# Designing a minibinder for a VCBS repeat-containing protein

Target, from a Bacteroidota bacterium: MKKISFLFFVLISISSFTYGQQIITGVKNFNILKKGSSSIPQTRFKTGEMVMMKNSDEGMNFDIIKNGKTTPLIDPCTDCIFGQTAELDIDGDGKTEVLIGTRLTPETFEVKIYNKAEFEVDYKLFTTINGQDHCEFIGDNTVKIFTTDLKIAHLKFKSDGSWVVLEQ

Starting binder: MISRLHQYDLLSIALMQFASNGKITENVREFKERMLSMLEPDDRREVEAAFDAVAADGGDDEAARERLLRAIRRVSRATRARLRAEEQ

The predicted pose of the binder on its target:
């Protein structure tokens, strides 16, 4: 009885957590940090460096750790509900990108996508995605952006970082 | 057939990408006109002016892009509430 109730509760919680508790779904290499948490999650990338998330007095920090040095990737997010770091090969070319997701309000998120630099920690912003509930990259430079009502906008980006809306 | 709320969300999400990146694509201007047609007149004027300010500088003015993004987010909050109420 209690074990069945616990498992049912865990399944409901996992579904609820996935729904609205992640910004970027369908990724394997990621971490999430909630506002006010004392944890310091580190996402190690295929290229050996890490992105560390940490709450501070200035907000949520996203720092690159490479060759023993820690350098901010972006300015602190002062009012993030939670943040997500992820690594993903967006276009299938074998080279992964760095994704920084921030939940700004229950109905808005931002994802910054960075191209990795071989010798520098100051990675180059490729493009920024704005959405509502969450997003999922499905290959071929295509992203599903889910509304808060779980309807989908399909966007495909070009090599210059611009987006084209695909009809569904 | 998709709902008016869903149609609005597709258009506004597409336009937010332009606001973030400043890059004009063949679909962006079409989606702008369609989104504007769903806004109240004062909101329409505000978003159109902000869009034109970004486009006039080829999308290179970061402050203009941020103003457009904030405008879209603001008008979308009210518009989505109105459209959701219409589905009741």
């Amino acid at each position: 009885m209690k074990k069945i109730s616990f498992l049912f509760f865990v399944l409901i919680s996992i579904s609820s957590f996935t729904y609205g508790q992640q910004i970027i779904t369908g990724v394997k290499n990621f971490n999430i940090l909630k506002k006010g948490s004392s944890s310091i999650p580190q996402t190690r990338f295929k290229t050996g460096e890490m992105v560390m998330m940490k709450n501070s007095d200035e907000g949520m920090n996203f720092d690159i750790i490479k060759n023993g040095k820690t350098t901010p990737l972006i300015d602190p997010c002062t009012d993030c509900i939670f943040g997500q770091t992820a690594e993903l090969d967006i276009d299938g070319d074998g080279k992964t990108e760095v994704l920084i997701g921030t939940r700004l309000t229950p109905e808005t998120f931002e994802v910054k996508i960075y191209n990795k630099a071989e010798f520098e920690v100051d990675y180059k912003l490729f493009t920024t995605i704005n959405g509502q509930d969450h997003c999922e990259f499905i290959g071929d430079n295509t992203v599903k952006i889910f509304t808060t009502d779980l309807k989908i906008a399909h966007l495909k980006f070009k090599s210059d970082g611009s987006w084209v809306v695909l009809e569904q | 057939m998709i709902s008016r709320l869903h149609q609005y969300d597709l258009l506004s999400i597409a336009l937010m990408q332009f606001a973030s990146n400043g890059k004009i694509t063949e679909n962006v201007r079409e989606f702008k006109e369609r989104m504007l047609s769903m806004l109240e007149p004062d909101d329409r004027r505000e978003v159109e002016a902000a869009f034109d300010a970004v486009a006039a500088d080829g999308g290179d003015d970061e402050a203009a892009r941020e103003r457009l993004l904030r405008a879209i987010r603001r008008v979308s909050r009210a518009t989505r509430a109105r459209l959701r109420a219409e589905e009741q």

All structures and binding effects here come from computation, not from experiment.

## Q17K/R84L

Each variant is compared with the template, the best design so far. Binder Q17 packs against target I129, L155 and W163 and hydrogen-bonds to the N130 backbone; binder R84 forms a salt bridge with target D149. Does Q17K/R84L hold the target more tightly?

Seemingly not; its predicted grip loosens sharply, and no reliable pose emerges. Lysine may bring an unwelcome charge to a hydrophobic patch, and leucine cannot form a salt bridge.

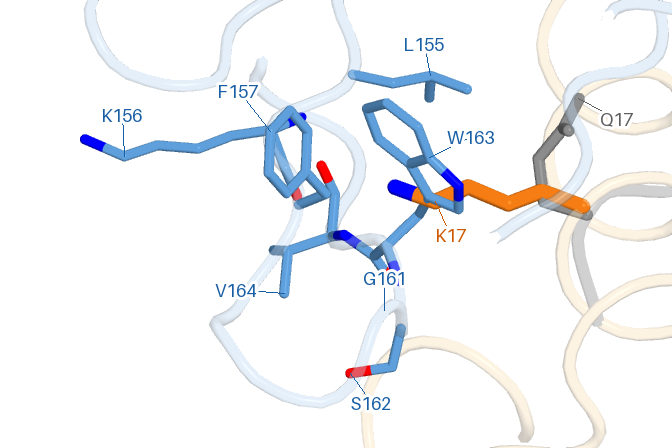
Q17K overlaid on the template's pose near target L155 and W163, with the old side chain gray, the new one orange and target residues blue. Dashes in these pictures mark polar contacts in a single prediction; the text follows the consensus of the predictions, so the two can differ.

## L5Y/R73Q

Binder L5 grazes target D149, and binder R73 hydrogen-bonds to target N130. Would L5Y/R73Q be a step backward?

Yes, predicted binding worsens greatly. Y5 hydrogen-bonds to target D149, but binder R80 loses its bonds to target D149 and Q132, while Q73 only rests against target T108. Tyrosine may compete with R80, and glutamine may be too short for its predecessor's job.

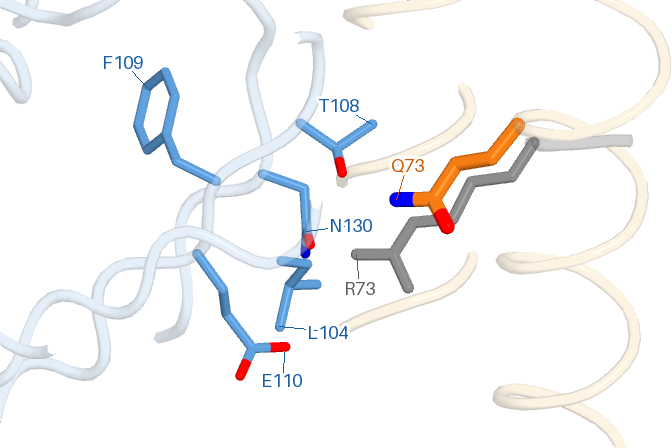
R73Q beside target T108, E110 and N130.

## L10W/K23R

Binder L10 packs against target A153. Binder K23 bonds to the target's D160 backbone and touches S162. How would L10W/K23R change engagement?

Modelled engagement weakens greatly. Yet W10 extends to target V165, E167 and Q168, and R23 adds a bond to the target's F126 backbone. These contacts do not explain the loss.

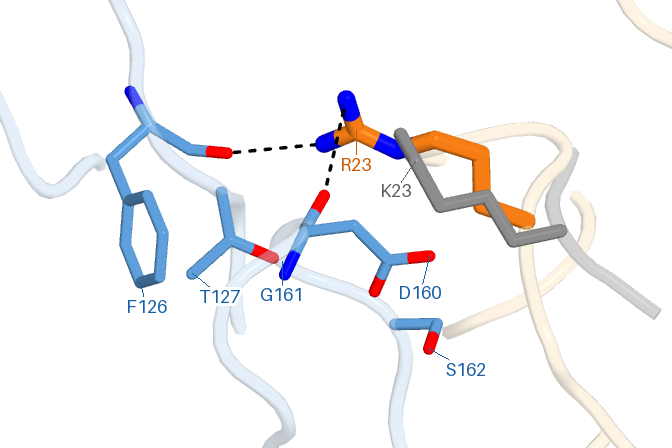
R23 of the K23R mutation near target F126, D160 and S162.

## H6R/N27D

Binder H6 lies against target K151, and binder N27 brushes target V164. Which way does binding move with H6R/N27D?

Downward, the prediction says. R6 bonds to the target's I152 backbone but gives up the K151 packing, and D27 makes no lasting contact. Arginine's positive charge may sit poorly near that lysine.

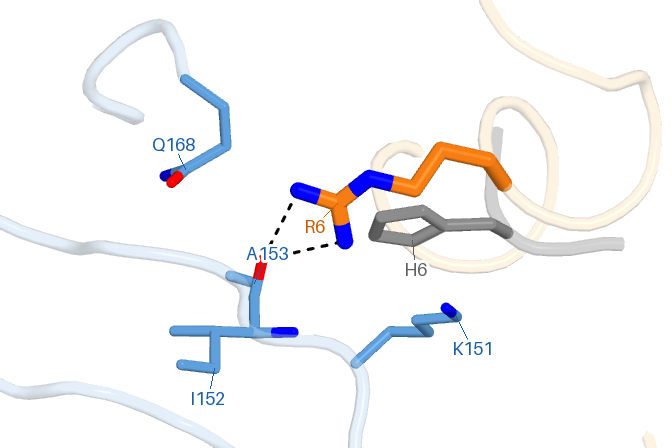
H6R beside target K151 and I152.

## I13L/K23L

Binder I13 packs against target I145 and A153, while binder K23 bonds to the target's D160 backbone. Would I13L/K23L lose grip?

Yes, its computed grip loosens considerably. L13 only skims the surface, and L23 touches target G161 and S162 without a hydrogen bond. Binder F31 also leaves target V165. Leucine's different branching may fit less snugly at 13, and its side chain cannot donate a bond at 23.

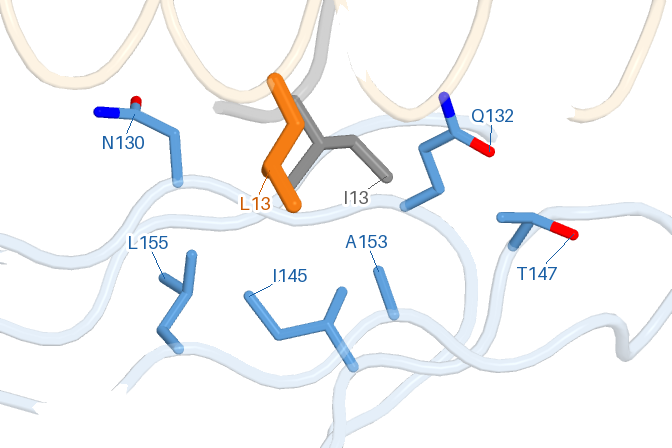
I13L near target N130, I145 and A153.

## I13L/N21D

Binder I13 rests on target I145 and A153; binder N21 hydrogen-bonds to target T127 and the T128 backbone. Does I13L/N21D hold on more tightly?

Seemingly not; its modelled grip is far looser. L13 keeps only target I145, and D21 loses its bonds, probably because aspartate lacks asparagine's donor group. I13L is never tested alone, so its share is uncertain.

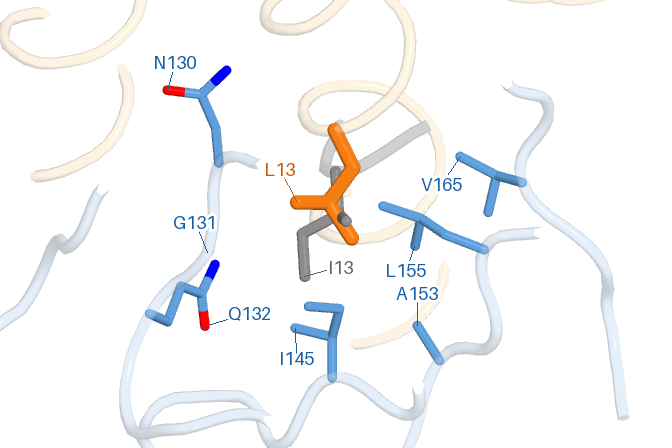
I13L facing target I145, A153 and L155.

## L69N/R84Y

Binder L69 packs against target N130, and binder R84 pairs with target D149. Would L69N/R84Y set the binder back?

Yes, expected binding falls steeply. N69 hardly reaches target N130, and Y84 has no stable partner. Binder R73 loses its bond to target N130, and binder R80 those to Q132 and D149, suggesting that helix 4 loosens more broadly.

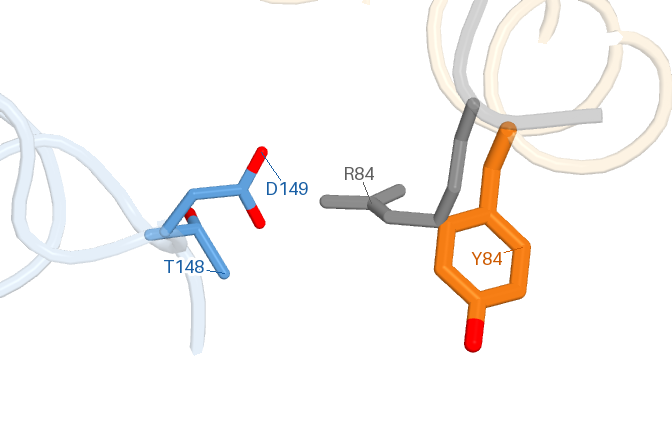
R84Y near target T148 and D149.

## L5F/R73F

Binder L5 sits at the edge of target D149, and binder R73 bonds to target N130. What would L5F/R73F do to engagement?

Predicted engagement drops sharply, with no trustworthy pose to inspect. Phenylalanine offers no side-chain hydrogen bonds, so it plausibly suits neither polar site.

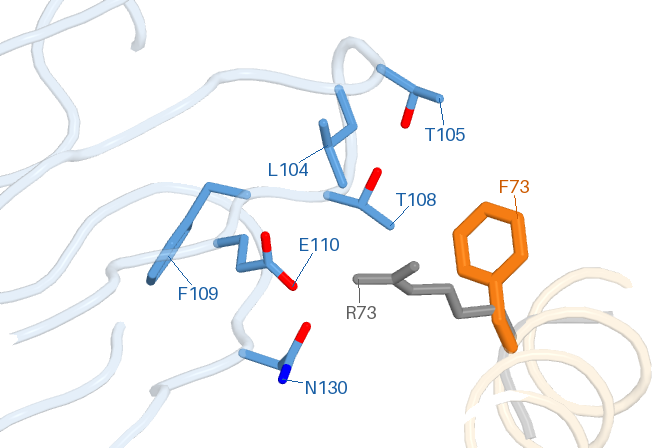
R73F overlaid on the template's pose near target T108, E110 and N130.

## I2M/M16Q

Binder I2 has no stable target contact, and binder M16 packs against target N130. In which direction does I2M/M16Q shift binding?

Upward: predicted binding improves, and this variant becomes the template. M2 stays off the interface. Q16 keeps the packing and bonds to target N130 through its own backbone, while binder R73 gains a salt bridge with target E110. Glutamine may suit these polar surroundings, though neither mutation is isolated.

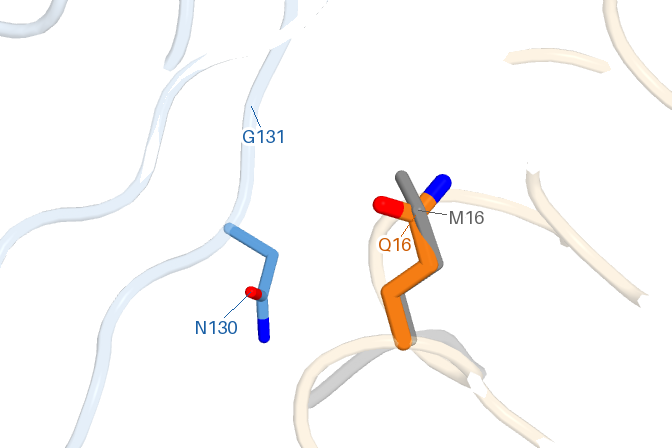
M16Q beside target N130 and G131.

## D9E/R84M

Binder D9 bonds to target Q132 and packs against T147, close to the like-charged D149 that binder R84 pairs with. Would D9E/R84M cost the binder grip?

Yes, its predicted grip loosens greatly. E9 keeps the same contacts and the unfavorable charge, M84 has no lasting partner, and binder R80 lets go of target Q132, T148 and D149. As with L84 and Y84, the missing positive charge is a plausible cause.

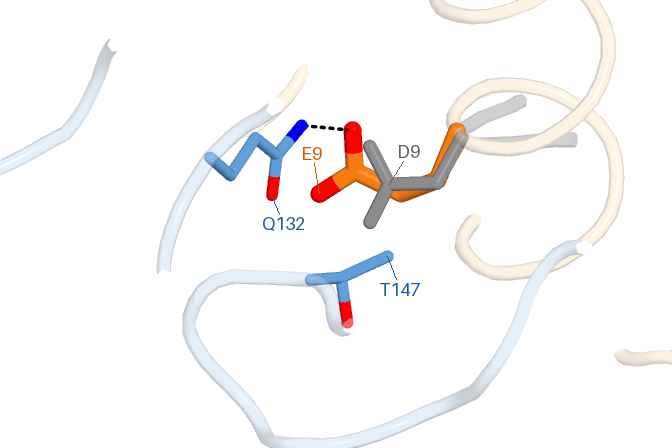
D9E beside target Q132 and T147.

## I13H/K23D

Binder I13 packs against target I145 and A153, and binder K23 now rests on target S162. Does I13H/K23D cling more tightly?

Seemingly not; computed binding is much weaker and the pose is unresolved. Histidine may be too polar for the hydrophobic patch, and aspartate may be repelled by target D160.

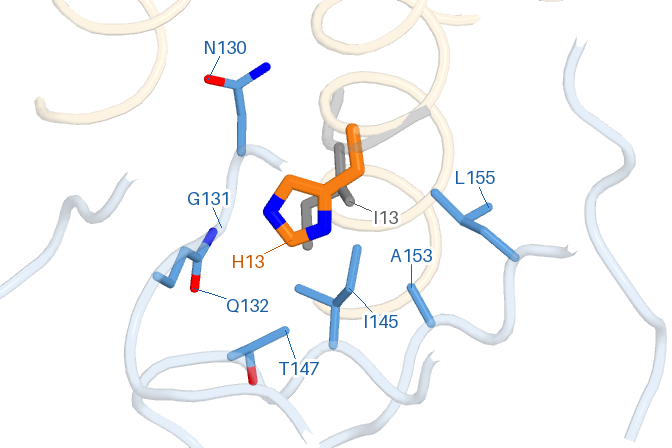
I13H overlaid on the template's pose near target I145, A153 and L155.

## T25A/E26N

In a binder loop, T25 brushes target S162 and E26 has no steady partner. Would T25A/E26N be a step backward?

No, it is a predicted step forward, and becomes the template. A25 forms a backbone-to-backbone hydrogen bond with target W163 and packs against V164. N26 packs against target V164 and V165 and bonds to the V165 backbone. Binder A14 also reaches target V165, and binder R34 pairs with target E167. Together, the smaller, uncharged residues probably let the loop settle along this strand.

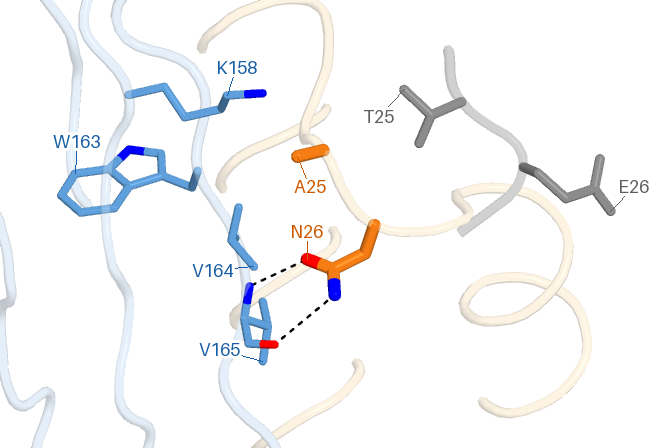
T25A/E26N along target W163, V164 and V165, with the earlier binder overlaid on the variant's pose.

## I13T/Q17T

Binder I13 now packs against target I145. Binder Q17 touches target I129, L155 and W163 and bonds to the backbone and side chain of N130. How would I13T/Q17T alter engagement?

It weakens modelled engagement. T13 still meets target I145, but T17 retains only W163. Threonine seems too short to span glutamine's site.

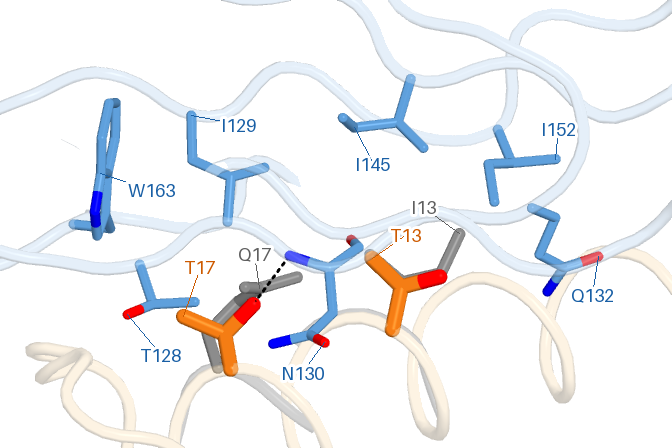
I13T/Q17T near target N130, I145 and W163.

## H6Y/Q17N

Binder H6 packs against target K151 and now bonds to the I152 backbone; binder Q17 links target N130 with I129, L155 and W163. Which way does H6Y/Q17N take binding?

Downward: computed binding deteriorates. Y6 preserves histidine's contacts and adds packing on target I152. N17 keeps target L155 and the N130 backbone bond but loses I129, W163 and the N130 side-chain bond. Again, reach at 17 appears to matter.

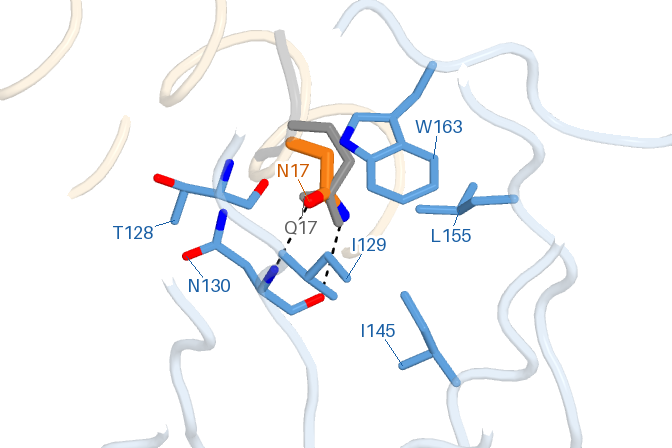
Q17N among target I129, N130, L155 and W163.

## L10E/R34A

Binder L10 now grazes target V165 and E167, and binder R34 forms a salt bridge with that glutamate. Would L10E/R34A lose grip?

Yes, its expected grip is far looser. E10 bonds to target Q168, but the salt bridge vanishes, and binder A14 and N26 release target V165. Removing a positive charge while adding a negative one near target E167 may push this edge away.

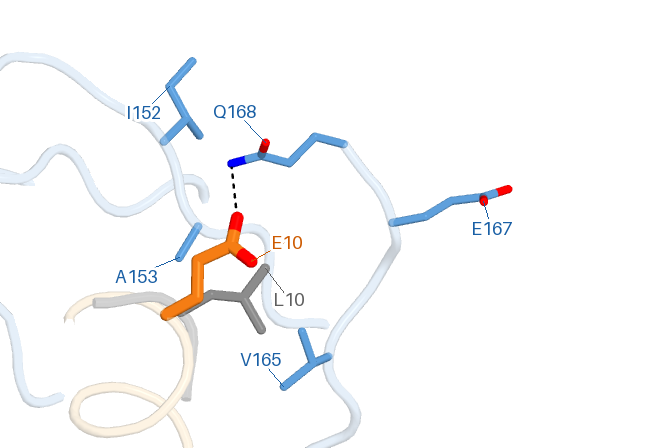
L10E near target V165, E167 and Q168.

## I24L/F51Y

Binder I24 packs against target W163, while binder F51, in helix 3, has no steady target contact. Does I24L/F51Y hold the target more tightly?

Seemingly yes; predicted binding improves, making this the template. L24 still touches target W163, and Y51 stays off the interface. Binder I13 gains target L155, binder N21 packs against target T128, and binder K23 regains the target's D160 backbone, although binder R73 loses target E110. The mutated residues' own contacts do not explain the gain; subtle repacking might.

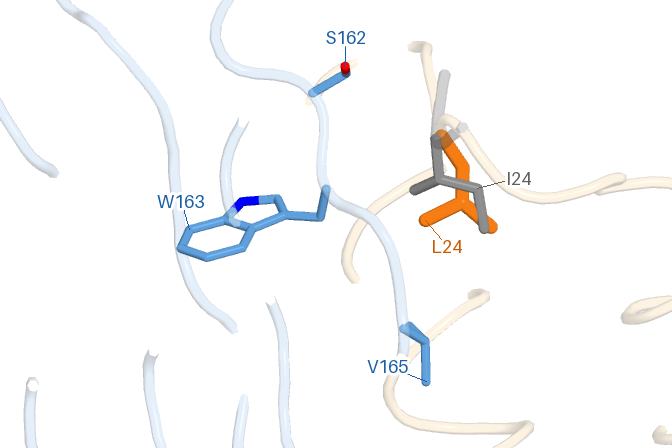
I24L beside target S162, W163 and V165.

## K23D/L69Q

Binder K23 bonds to the target's D160 backbone and touches S162; binder L69 skims target E110 and N130. Would K23D/L69Q be a setback?

Yes, modelled binding worsens greatly. D23 keeps target S162 but loses the bond, and Q69 only brushes target E110. Binder H6 also loses its bond to the target's I152 backbone. Aspartate cannot donate lysine's hydrogen bond and may repel target D160.

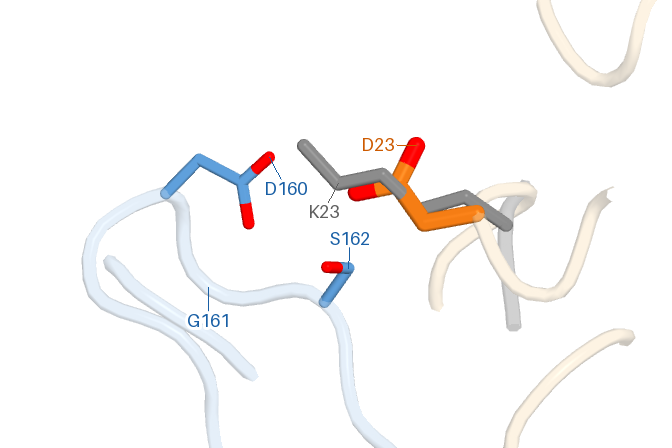
K23D beside target D160, G161 and S162.

## What this target wants

The best design carries I2M/M16Q/I24L/T25A/E26N/F51Y. It is predicted to bind far better than the starting binder, with a confidently modelled interface.

Final binder: MMSRLHQYDLLSIALQQFASNGKLANNVREFKERMLSMLEPDDRREVEAAYDAVAADGGDDEAARERLLRAIRRVSRATRARLRAEEQ

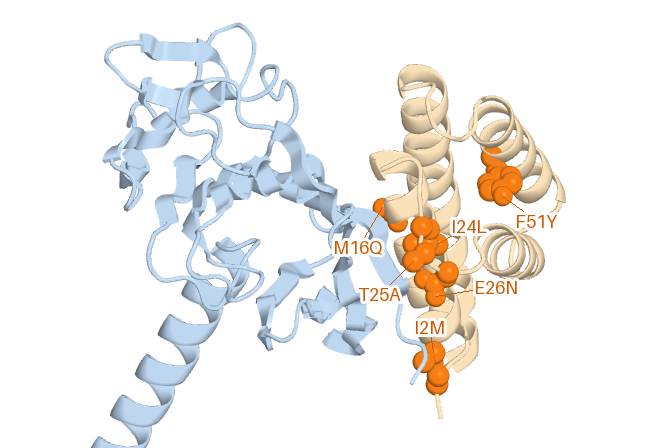
The final complex, with the target pale blue, the binder pale orange and side chains that differ from the start as orange spheres.

On helix 1, the predictions favor hydrophobic L10 and I13 against the target's strand surface at V165, I145 and L155. They favor a long, neutral Q17 reaching between target N130 and W163, with polar Q16, S20 and N21 along target T127, T128 and N130. In the following loop, they favor a donor, K23, by target D160, then hydrophobic L24 and compact A25 and N26 along target W163 to V165.

Around the rim, they favor binder arginines: R34 for target E167, R73 for target N130, and R80 and R84 for target D149.

They disfavor shortening or charging binder position 17, making 13 polar, placing acids at 10, 21 or 23, and removing rim arginines. Extra bulk and extra contacts alone promise no gain. Because every variant pairs mutations, these preferences at single positions remain inferences.